# Antibody Recognition of a DUF2188 Domain

The target is a DUF2188 domain-containing protein, possibly represented here by a single domain. Its site consists mostly of loops, with contributions from strands and a helix, and mixes charged and hydrophobic side chains.

Target sequence: MAKYDVYKDGEGDWTIVPEGQKIVAPVDVIAMNGAAAETLADVQRIATTKRAGFEANRTHVKSQAVVNRFGPYELAGTIEV

Starting antibody Fv: VH: DVQLQESGPGLVKPSQSLSLTCTVTGYSLEFGGKENWIRQFPGNKLEWMGYIKSGDKTIYNPSLKSRISITRDTSKNQFFLQLNSVTTEDTATYYCAIIIGNFEYWGQGTLVTVSA VL: DIVLTQSPTIMSVSPGEKVTLTCSASSSVSTNYLYWYQQKPGSSPKVWIYSASNLASGVPARFSGSGSGTSYSLTISSMEAEDAASYFCLQSNKYPFTFGGGTKLELK

Computed backbone of the complex, before any changes:
Amino acid sequence: MAKYDVYKDGEGDWTIVPEGQKIVAPVDVIAMNGAAAETLADVQRIATTKRAGFEANRTHVKSQAVVNRFGPYELAGTIEV
Amino acid sequence: DVQLQESGPGLVKPSQSLSLTCTVTGYSLEFGGKENWIRQFPGNKLEWMGYIKSGDKTIYNPSLKSRISITRDTSKNQFFLQLNSVTTEDTATYYCAIIIGNFEYWGQGTLVTVSA
Amino acid sequence: DIVLTQSPTIMSVSPGEKVTLTCSASSSVSTNYLYWYQQKPGSSPKVWIYSASNLASGVPARFSGSGSGTSYSLTISSMEAEDAASYFCLQSNKYPFTFGGGTKLELK
């Protein structure tokens, strides 16, 4: 199982990164819709039940960062998938 | 890798509607993102037009509010711009852009000319 | 709306010279929400500096950003040919998001 740190942005959407990585390039990122997942528990549940889609949306970002545009980004906790 | 491509007619007559499609590859819109449209006028001035976010909620530039619609079809992995009642002042290069997490990706842009 | 003013509209600079581009805001902008974009002909704009002073990945170290409140600047310590481009500031502090009018930086 892989562990992820989960951040919530100021618009209520989720940014999910491998445990110990920061939201600064280079980084692997998975986004999750805040309307579909209201809580960290929802994020964990969706990542588990829709695992193939969750993992397929893993995006490796090599350059540009748009930090805090919808911020602040707040660490909500961790999930394990 | 995430890629965006704008498509649509390059020529639109005044008083008609401008409709553009942004096709996204390398990322599934079902999982989220903030889908933006930005345009660049002759003379290089840039204007943020608006975006659609989670729950299909939209935020528009007030300068365009009564004329603009941004929509999304996650089954096609596309999002759309509609701008009604265009004039020659709407001639511009139109860019789609998506923000995934805190990272921004732009299309290459498409020129739309409004001319009689 | 927050109006961002960039001047001059065109600046010609010799190789090796220091360049300072300015962006003035009609009301205060938090540094977290002030960005610089670089655009070359035929390409879309690219985030060059974020949160007023942080270089985007791959941006050469000769670039720096500074400022706060209503006054921001982008500096190139020594102009190189590849730096010739248009530069735009953007604020996302308040809707609508607004860009400055841009400065076209040319090599003399």

Antibody residues are labelled heavy or light and numbered sequentially along each chain; unlabelled residues belong to the target. Initially, heavy CDR-H1 rests against the helix around F54, CDR-H2 meets E11 and D13, and CDR-H3 joins the light chain around V66 to Y73.

All structures and outcomes here are model predictions, untested by experiment. Each step is compared with the template, the best design so far.

## Step 1

With heavy I99T and light F97R, the antibody is predicted to bind far worse. Both original side chains, in CDR-H3 and CDR-L3, pack against R69 and F70. The variant has no reliable pose, but lost hydrophobic surface and a positive charge beside R69 are plausible causes.

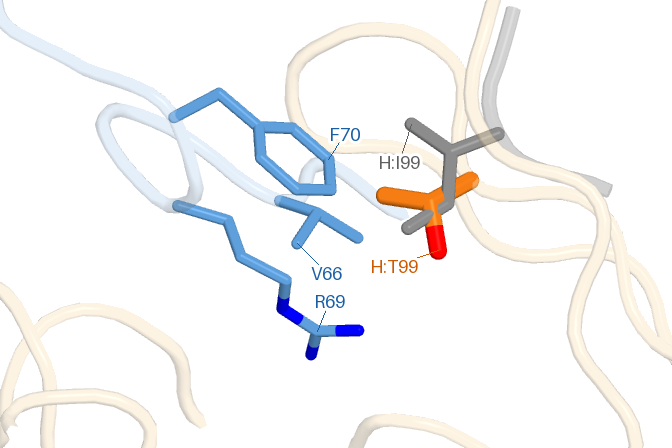
Heavy I99T near V66, R69 and F70, with the variant overlaid on the earlier pose (old side chain gray, new orange, target blue). The close-ups each come from a single predicted structure, whose polar contacts are dashed; the text counts only contacts that most of the models share.

## Step 2

Heavy F31D, Y51I and N102W make a much poorer predicted binder. In the template, heavy F31 lies on G53, F54 and N57, heavy Y51 touches F70, and heavy N102 bonds to the V66 backbone. All these patches are altered together, and without a trustworthy pose their effects cannot be separated.

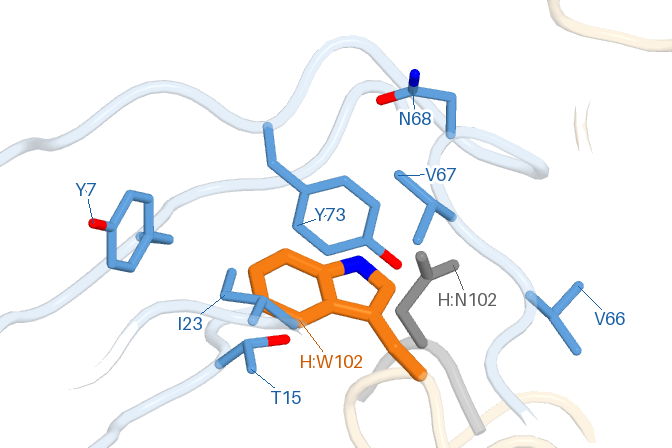
Heavy N102W, overlaid on the earlier pose, near I23, V66, V67 and Y73.

## Step 3

After heavy S28L, K53R and F103V, predicted binding is stronger. Leucine keeps the backbone hydrogen bond to N57 and adds packing there. Arginine preserves the salt bridge to E11 while also packing on it and bonding to its backbone. Valine covers less than phenylalanine but retains V29 and V61, and heavy D1 gains a salt bridge to K62. Whichever mutation matters most, all three enter the template.

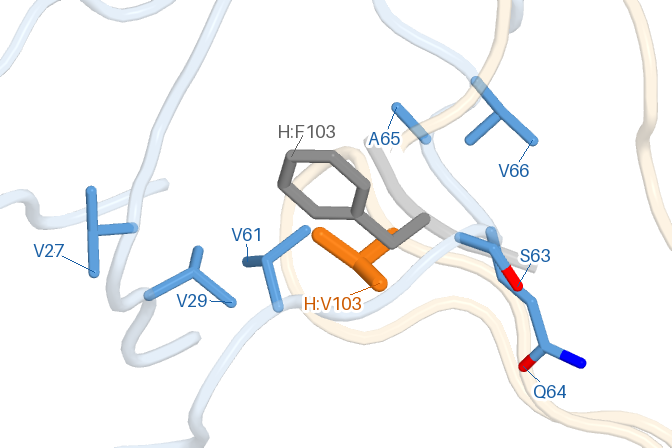
Heavy F103V beside V29, V61 and A65.

## Step 4

Heavy Y27W and F31L leave predicted binding far weaker. In the template, heavy Y27 bonds to the A31 backbone and packs on N57, beside heavy F31 on the helix. Resizing both may spoil the fit of CDR-H1, though no dependable pose emerges to show how.

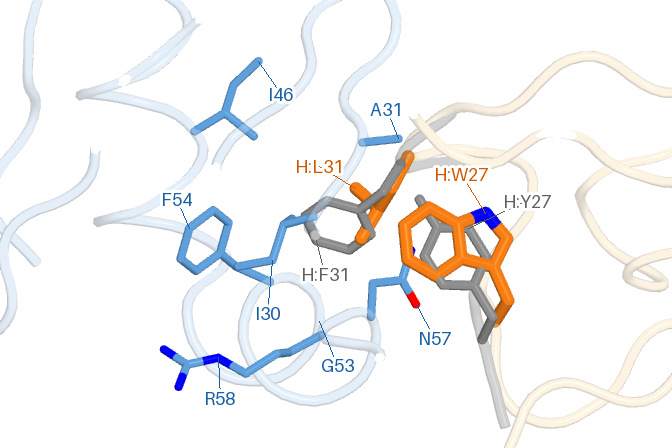
Heavy F31L and Y27W near A31, G53, F54 and N57.

## Step 5

The variant carrying heavy L28D and G32F is predicted to bind much worse. Aspartate replaces the leucine lying on N57, and a large ring replaces a glycine that only grazes A31, M32 and N33. Crowding is possible, but the pose is too uncertain to tell.

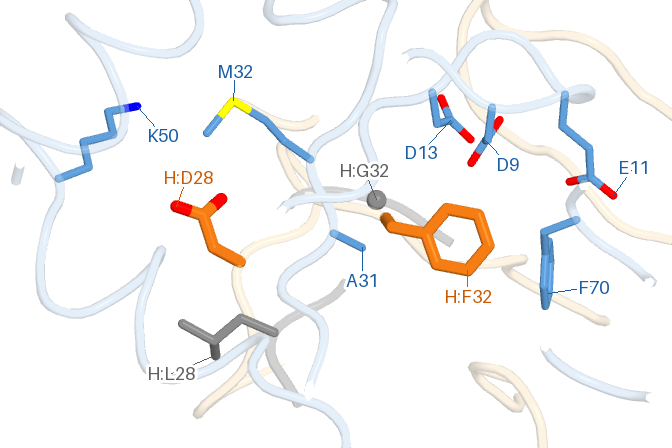
Heavy G32F and L28D, shown with A31, M32, K50 and F70.

## Step 6

Heavy G32T, G33A and N36F together give a far poorer predicted binder. Threonine packs on M32 and N33, while the other two make no lasting target contact. Heavy D1 loses K62, and heavy V103 loses V29. Added bulk in CDR-H1 may disturb the seating of other parts of the antibody.

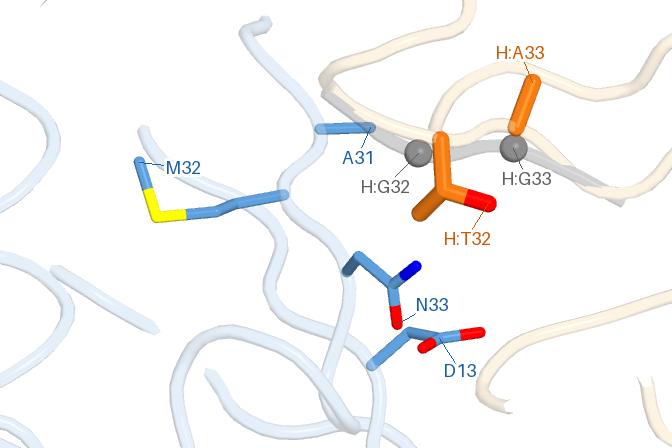
Heavy G32T and G33A near A31, M32 and N33.

## Step 7

With heavy E30D, light Y35I and light L90D, the design is predicted to bind better. Light position 90, formerly a leucine that scarcely reaches R69, now forms a salt bridge with it. Light I35 packs on V67, giving up the tyrosine's contacts with R69, and heavy D30 maintains the salt bridge to K50. The new charge pair is an appealing explanation, although it is not isolated. All three mutations are carried forward.

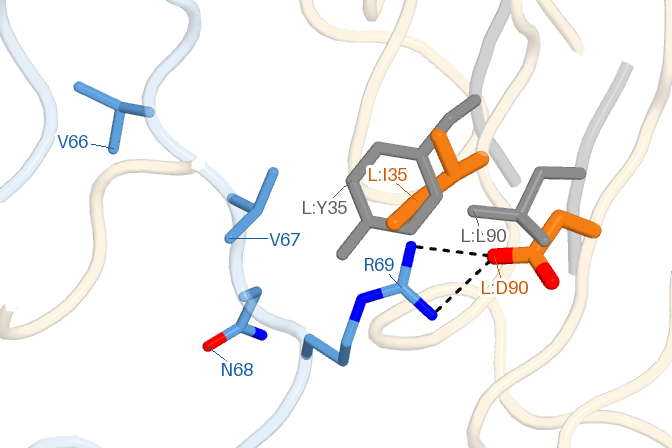
Light Y35I and L90D beside V67 and R69.

## Step 8

Predicted binding is far weaker with heavy G55N and light F97K. Asparagine adds packing on A35, but lysine exchanges the ring's contacts with R69 and F70 for a like charge near R69. Heavy Y51 also loses F70. As in step 1, a cation at light 97 probably suits this arginine-containing patch badly.

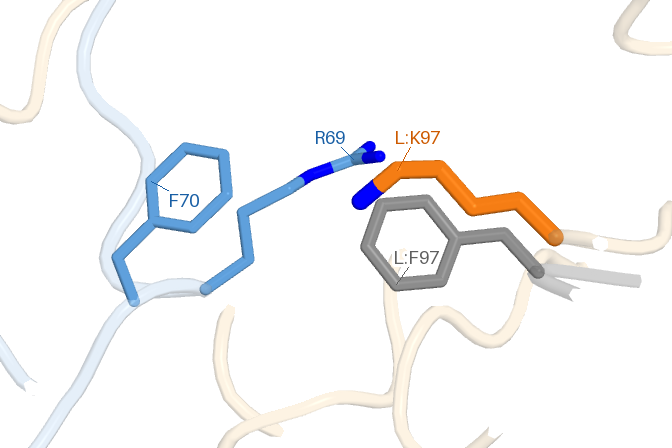
Light F97K beside R69 and F70.

## Step 9

Heavy S54T and light F97W yield a poorer predicted binder. Threonine keeps the hydrogen bond to D13 and adds packing on N33 and A35, while tryptophan still covers R69 and F70. Packing on E11, G71 and V67 is lost elsewhere, suggesting that even conservative enlargements can unsettle neighbouring contacts.

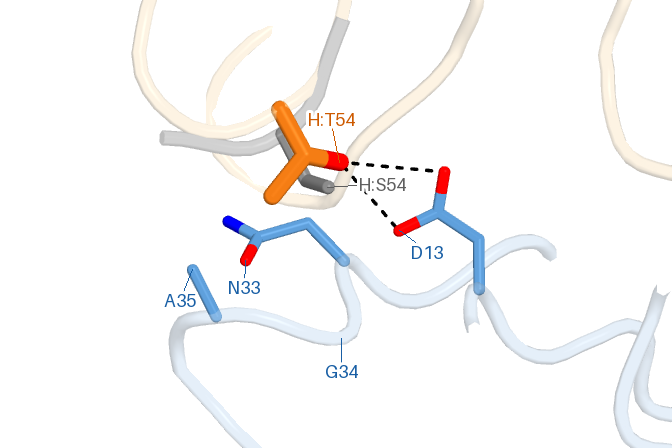
Heavy S54T near D13, N33 and A35.

## Step 10

The combination of heavy R53K, heavy N102D and light Y33K is predicted to bind far worse. Heavy K53 retains only the salt bridge to E11. Heavy D102 loses the bond to the I23 backbone, plausibly because a carboxylate cannot donate a hydrogen bond as an amide does. Light K33 bonds to the target backbone but lacks the tyrosine's packing on R69 and G71.

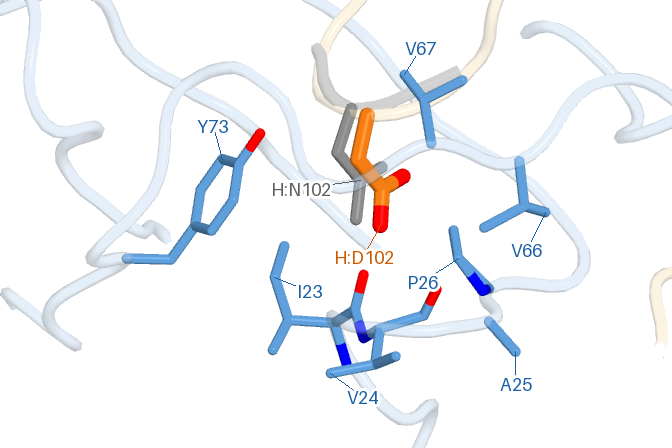
Heavy N102D near I23, V67 and Y73.

## Step 11

Heavy S54Q, light Y33I and light D90Y weaken predicted binding. The pose shifts, and glutamine reaches W14 and the A37 backbone but gives up the hydrogen bond to D13. Isoleucine keeps R69 but loses G71, and tyrosine abandons the salt bridge to R69. The new contacts apparently fail to compensate for these polar interactions.

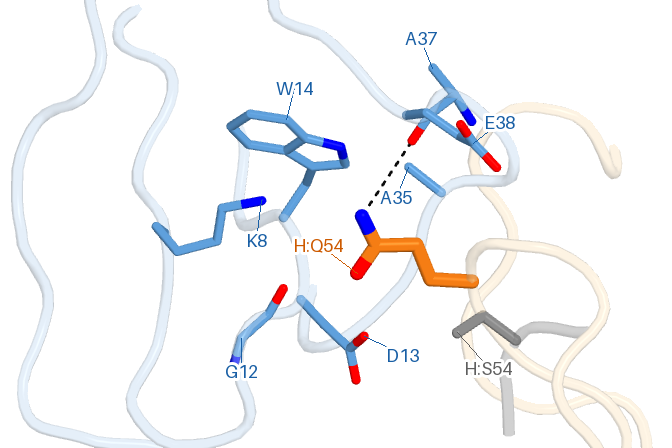
Heavy S54Q near D13, W14 and A37.

## Step 12

With heavy L28R, G32V and S54T, the antibody is a much poorer predicted binder. Arginine keeps the backbone bond to N57 without leucine's packing, and threonine this time misses D13. Valine gains no firm contact, while adjacent heavy F31 loses its backbone bond to N33. Together with steps 5 and 6, this suggests that heavy position 32 favors glycine's small size or backbone freedom.

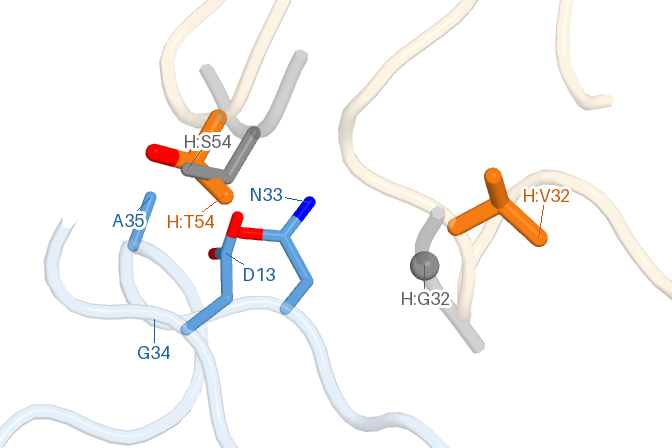
Heavy S54T and G32V near D13, N33 and A35.

## Step 13

Heavy G55V and light S51Q are predicted to make the antibody bind worse. These CDR-H2 and CDR-L2 residues turn glancing contacts into packing on A35 and N68, respectively. Heavy F31 loses N57, but the contacts offer no clear explanation for the decline.

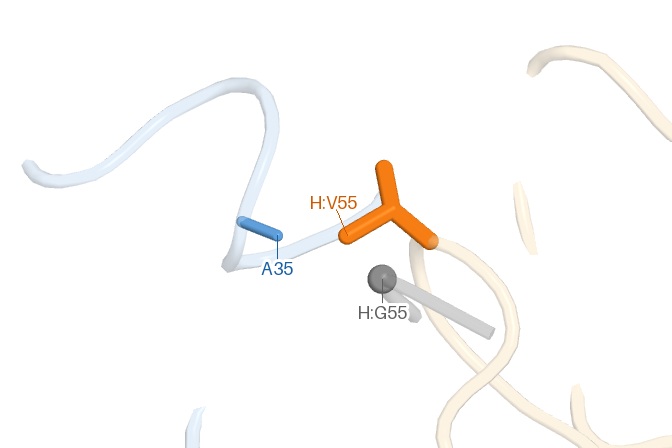
Heavy G55V beside A35.

## Step 14

Predicted binding becomes far weaker after heavy K34Y and N102D. Tyrosine keeps F70 but forfeits the lysine's salt bridges to D9 and D13. Aspartate leaves I23, V67 and Y73 and bonds to the K62 backbone instead. Leaving the acidic cluster without its lysine is probably costly, though heavy N102D also accompanies the large loss in step 10.

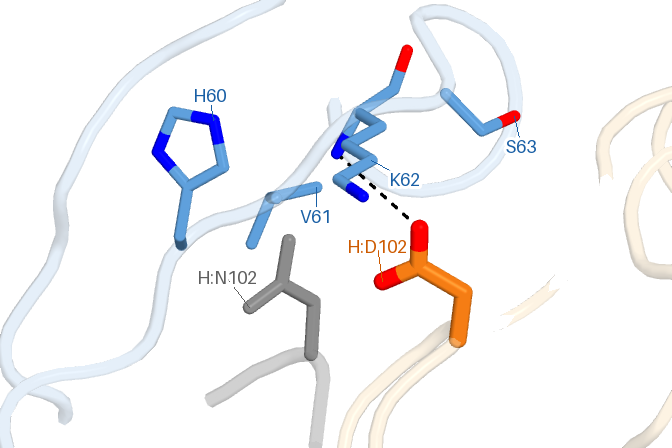
Heavy N102D near H60, V61, K62 and S63, with the old binder overlaid on the new pose.

## Step 15

Heavy G33A and N36F produce a better predicted binder. Alanine makes no stable target contact, but phenylalanine packs on F70, which asparagine does not reach. Heavy K34 and Y51 gain polar interactions with E11, and heavy W48 packs on R69. The aromatic ring plausibly completes the pocket around F70.

Both mutations join the template. Their appearance in step 6 alongside heavy G32T points to that threonine as the earlier liability, although the template has changed in between.

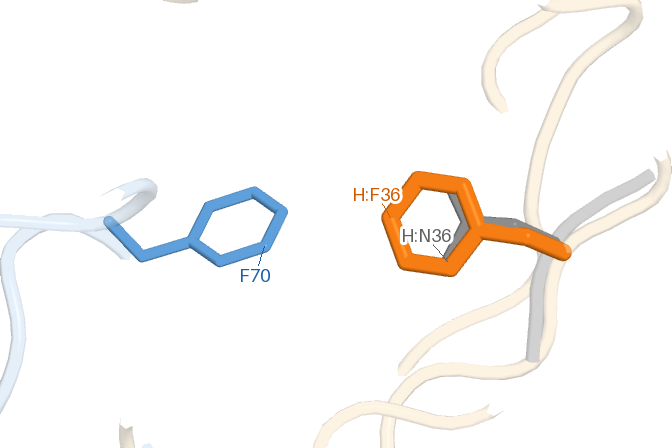
Heavy N36F beside F70.

## Step 16

Heavy E104F and light N32Y result in weaker predicted binding. Phenylalanine preserves the backbone bond to A65 and the packing on V67, but cannot form glutamate's salt bridge to R69. Tyrosine adds packing on N68 and G71. Balancing the charge of R69 appears to matter more than this extra surface.

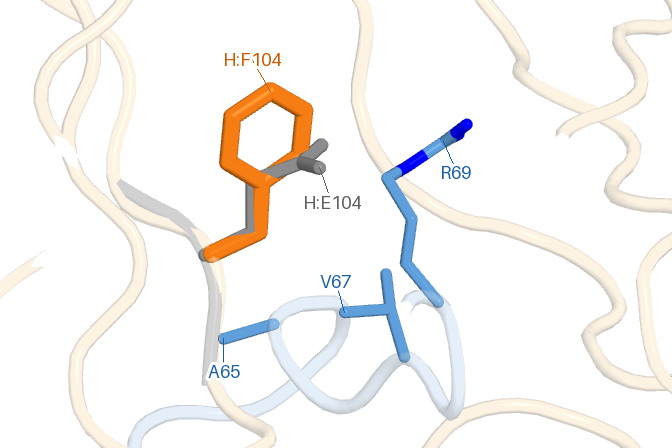
Heavy E104F near A65, V67 and R69.

## Step 17

With heavy Y27W, L28G and I99T, the design is predicted to bind worse. Tryptophan spreads over I30, A31, N57 and V61 but loses the hydrogen bond to A31. Glycine nearly lets go of N57, and threonine keeps F70 while losing R69. The broader ring seemingly cannot offset these losses.

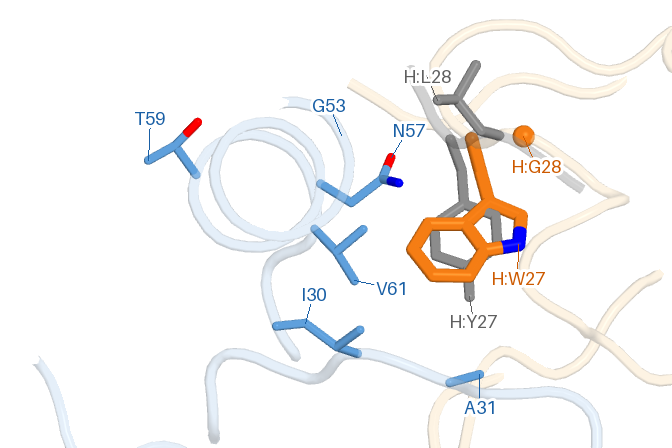
Heavy Y27W and L28G near I30, A31, N57 and V61.

## Step 18

Heavy Y27S, heavy V103Y and light S57D give a far poorer predicted binder. Serine bonds to N57 but loses the ring's packing and its bond to A31. Tyrosine keeps V29 and V61 while trading A65 for V66, and aspartate loses the backbone bond to Q64. Contacts with T59 and K50 also disappear, suggesting a widespread loosening.

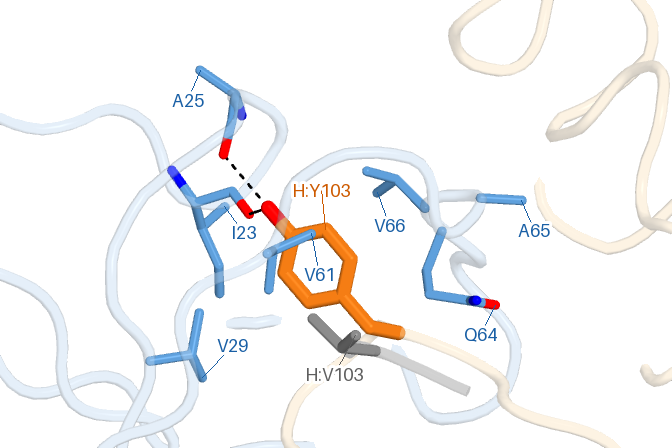
Heavy V103Y near V29, V61, A65 and V66.

## The resulting antibody

The best design is that of step 15, which has a confidently modelled interface and is predicted to bind far better than the start. It carries heavy S28L, E30D, G33A, N36F, K53R and F103V, with light Y35I and L90D.

Final sequence: VH: DVQLQESGPGLVKPSQSLSLTCTVTGYLLDFGAKEFWIRQFPGNKLEWMGYIRSGDKTIYNPSLKSRISITRDTSKNQFFLQLNSVTTEDTATYYCAIIIGNVEYWGQGTLVTVSA VL: DIVLTQSPTIMSVSPGEKVTLTCSASSSVSTNYLIWYQQKPGSSPKVWIYSASNLASGVPARFSGSGSGTSYSLTISSMEAEDAASYFCDQSNKYPFTFGGGTKLELK

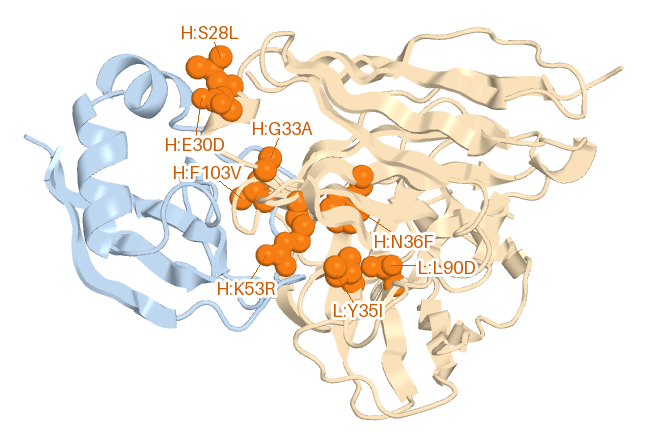
The final complex, with the target pale blue, the antibody pale orange and side chains that differ from the start as orange spheres.

## What the target asks of a binder

The predictions favor enclosing R69 and F70 with complementary chemistry. Acids at light 90 and heavy 104 pair with R69, while heavy F36, Y51 and I99 and light F97 supply hydrophobic packing. The acidic D9, E11 and D13 suit the cations heavy K34 and R53, with a small hydroxyl at heavy 54.

Along the helix, the favored residues are heavy Y27, L28 and F31. Heavy V103 provides compact packing on V29 and V61, while heavy N102 and light Y33 hydrogen-bond to the target backbone.

The predictions argue against a cation at light 97, an acid at heavy 102, bulk at the heavy glycines 32 and 55, and trading salt bridges for aromatic surface. Because every step combines mutations, these preferences for individual positions remain inferences.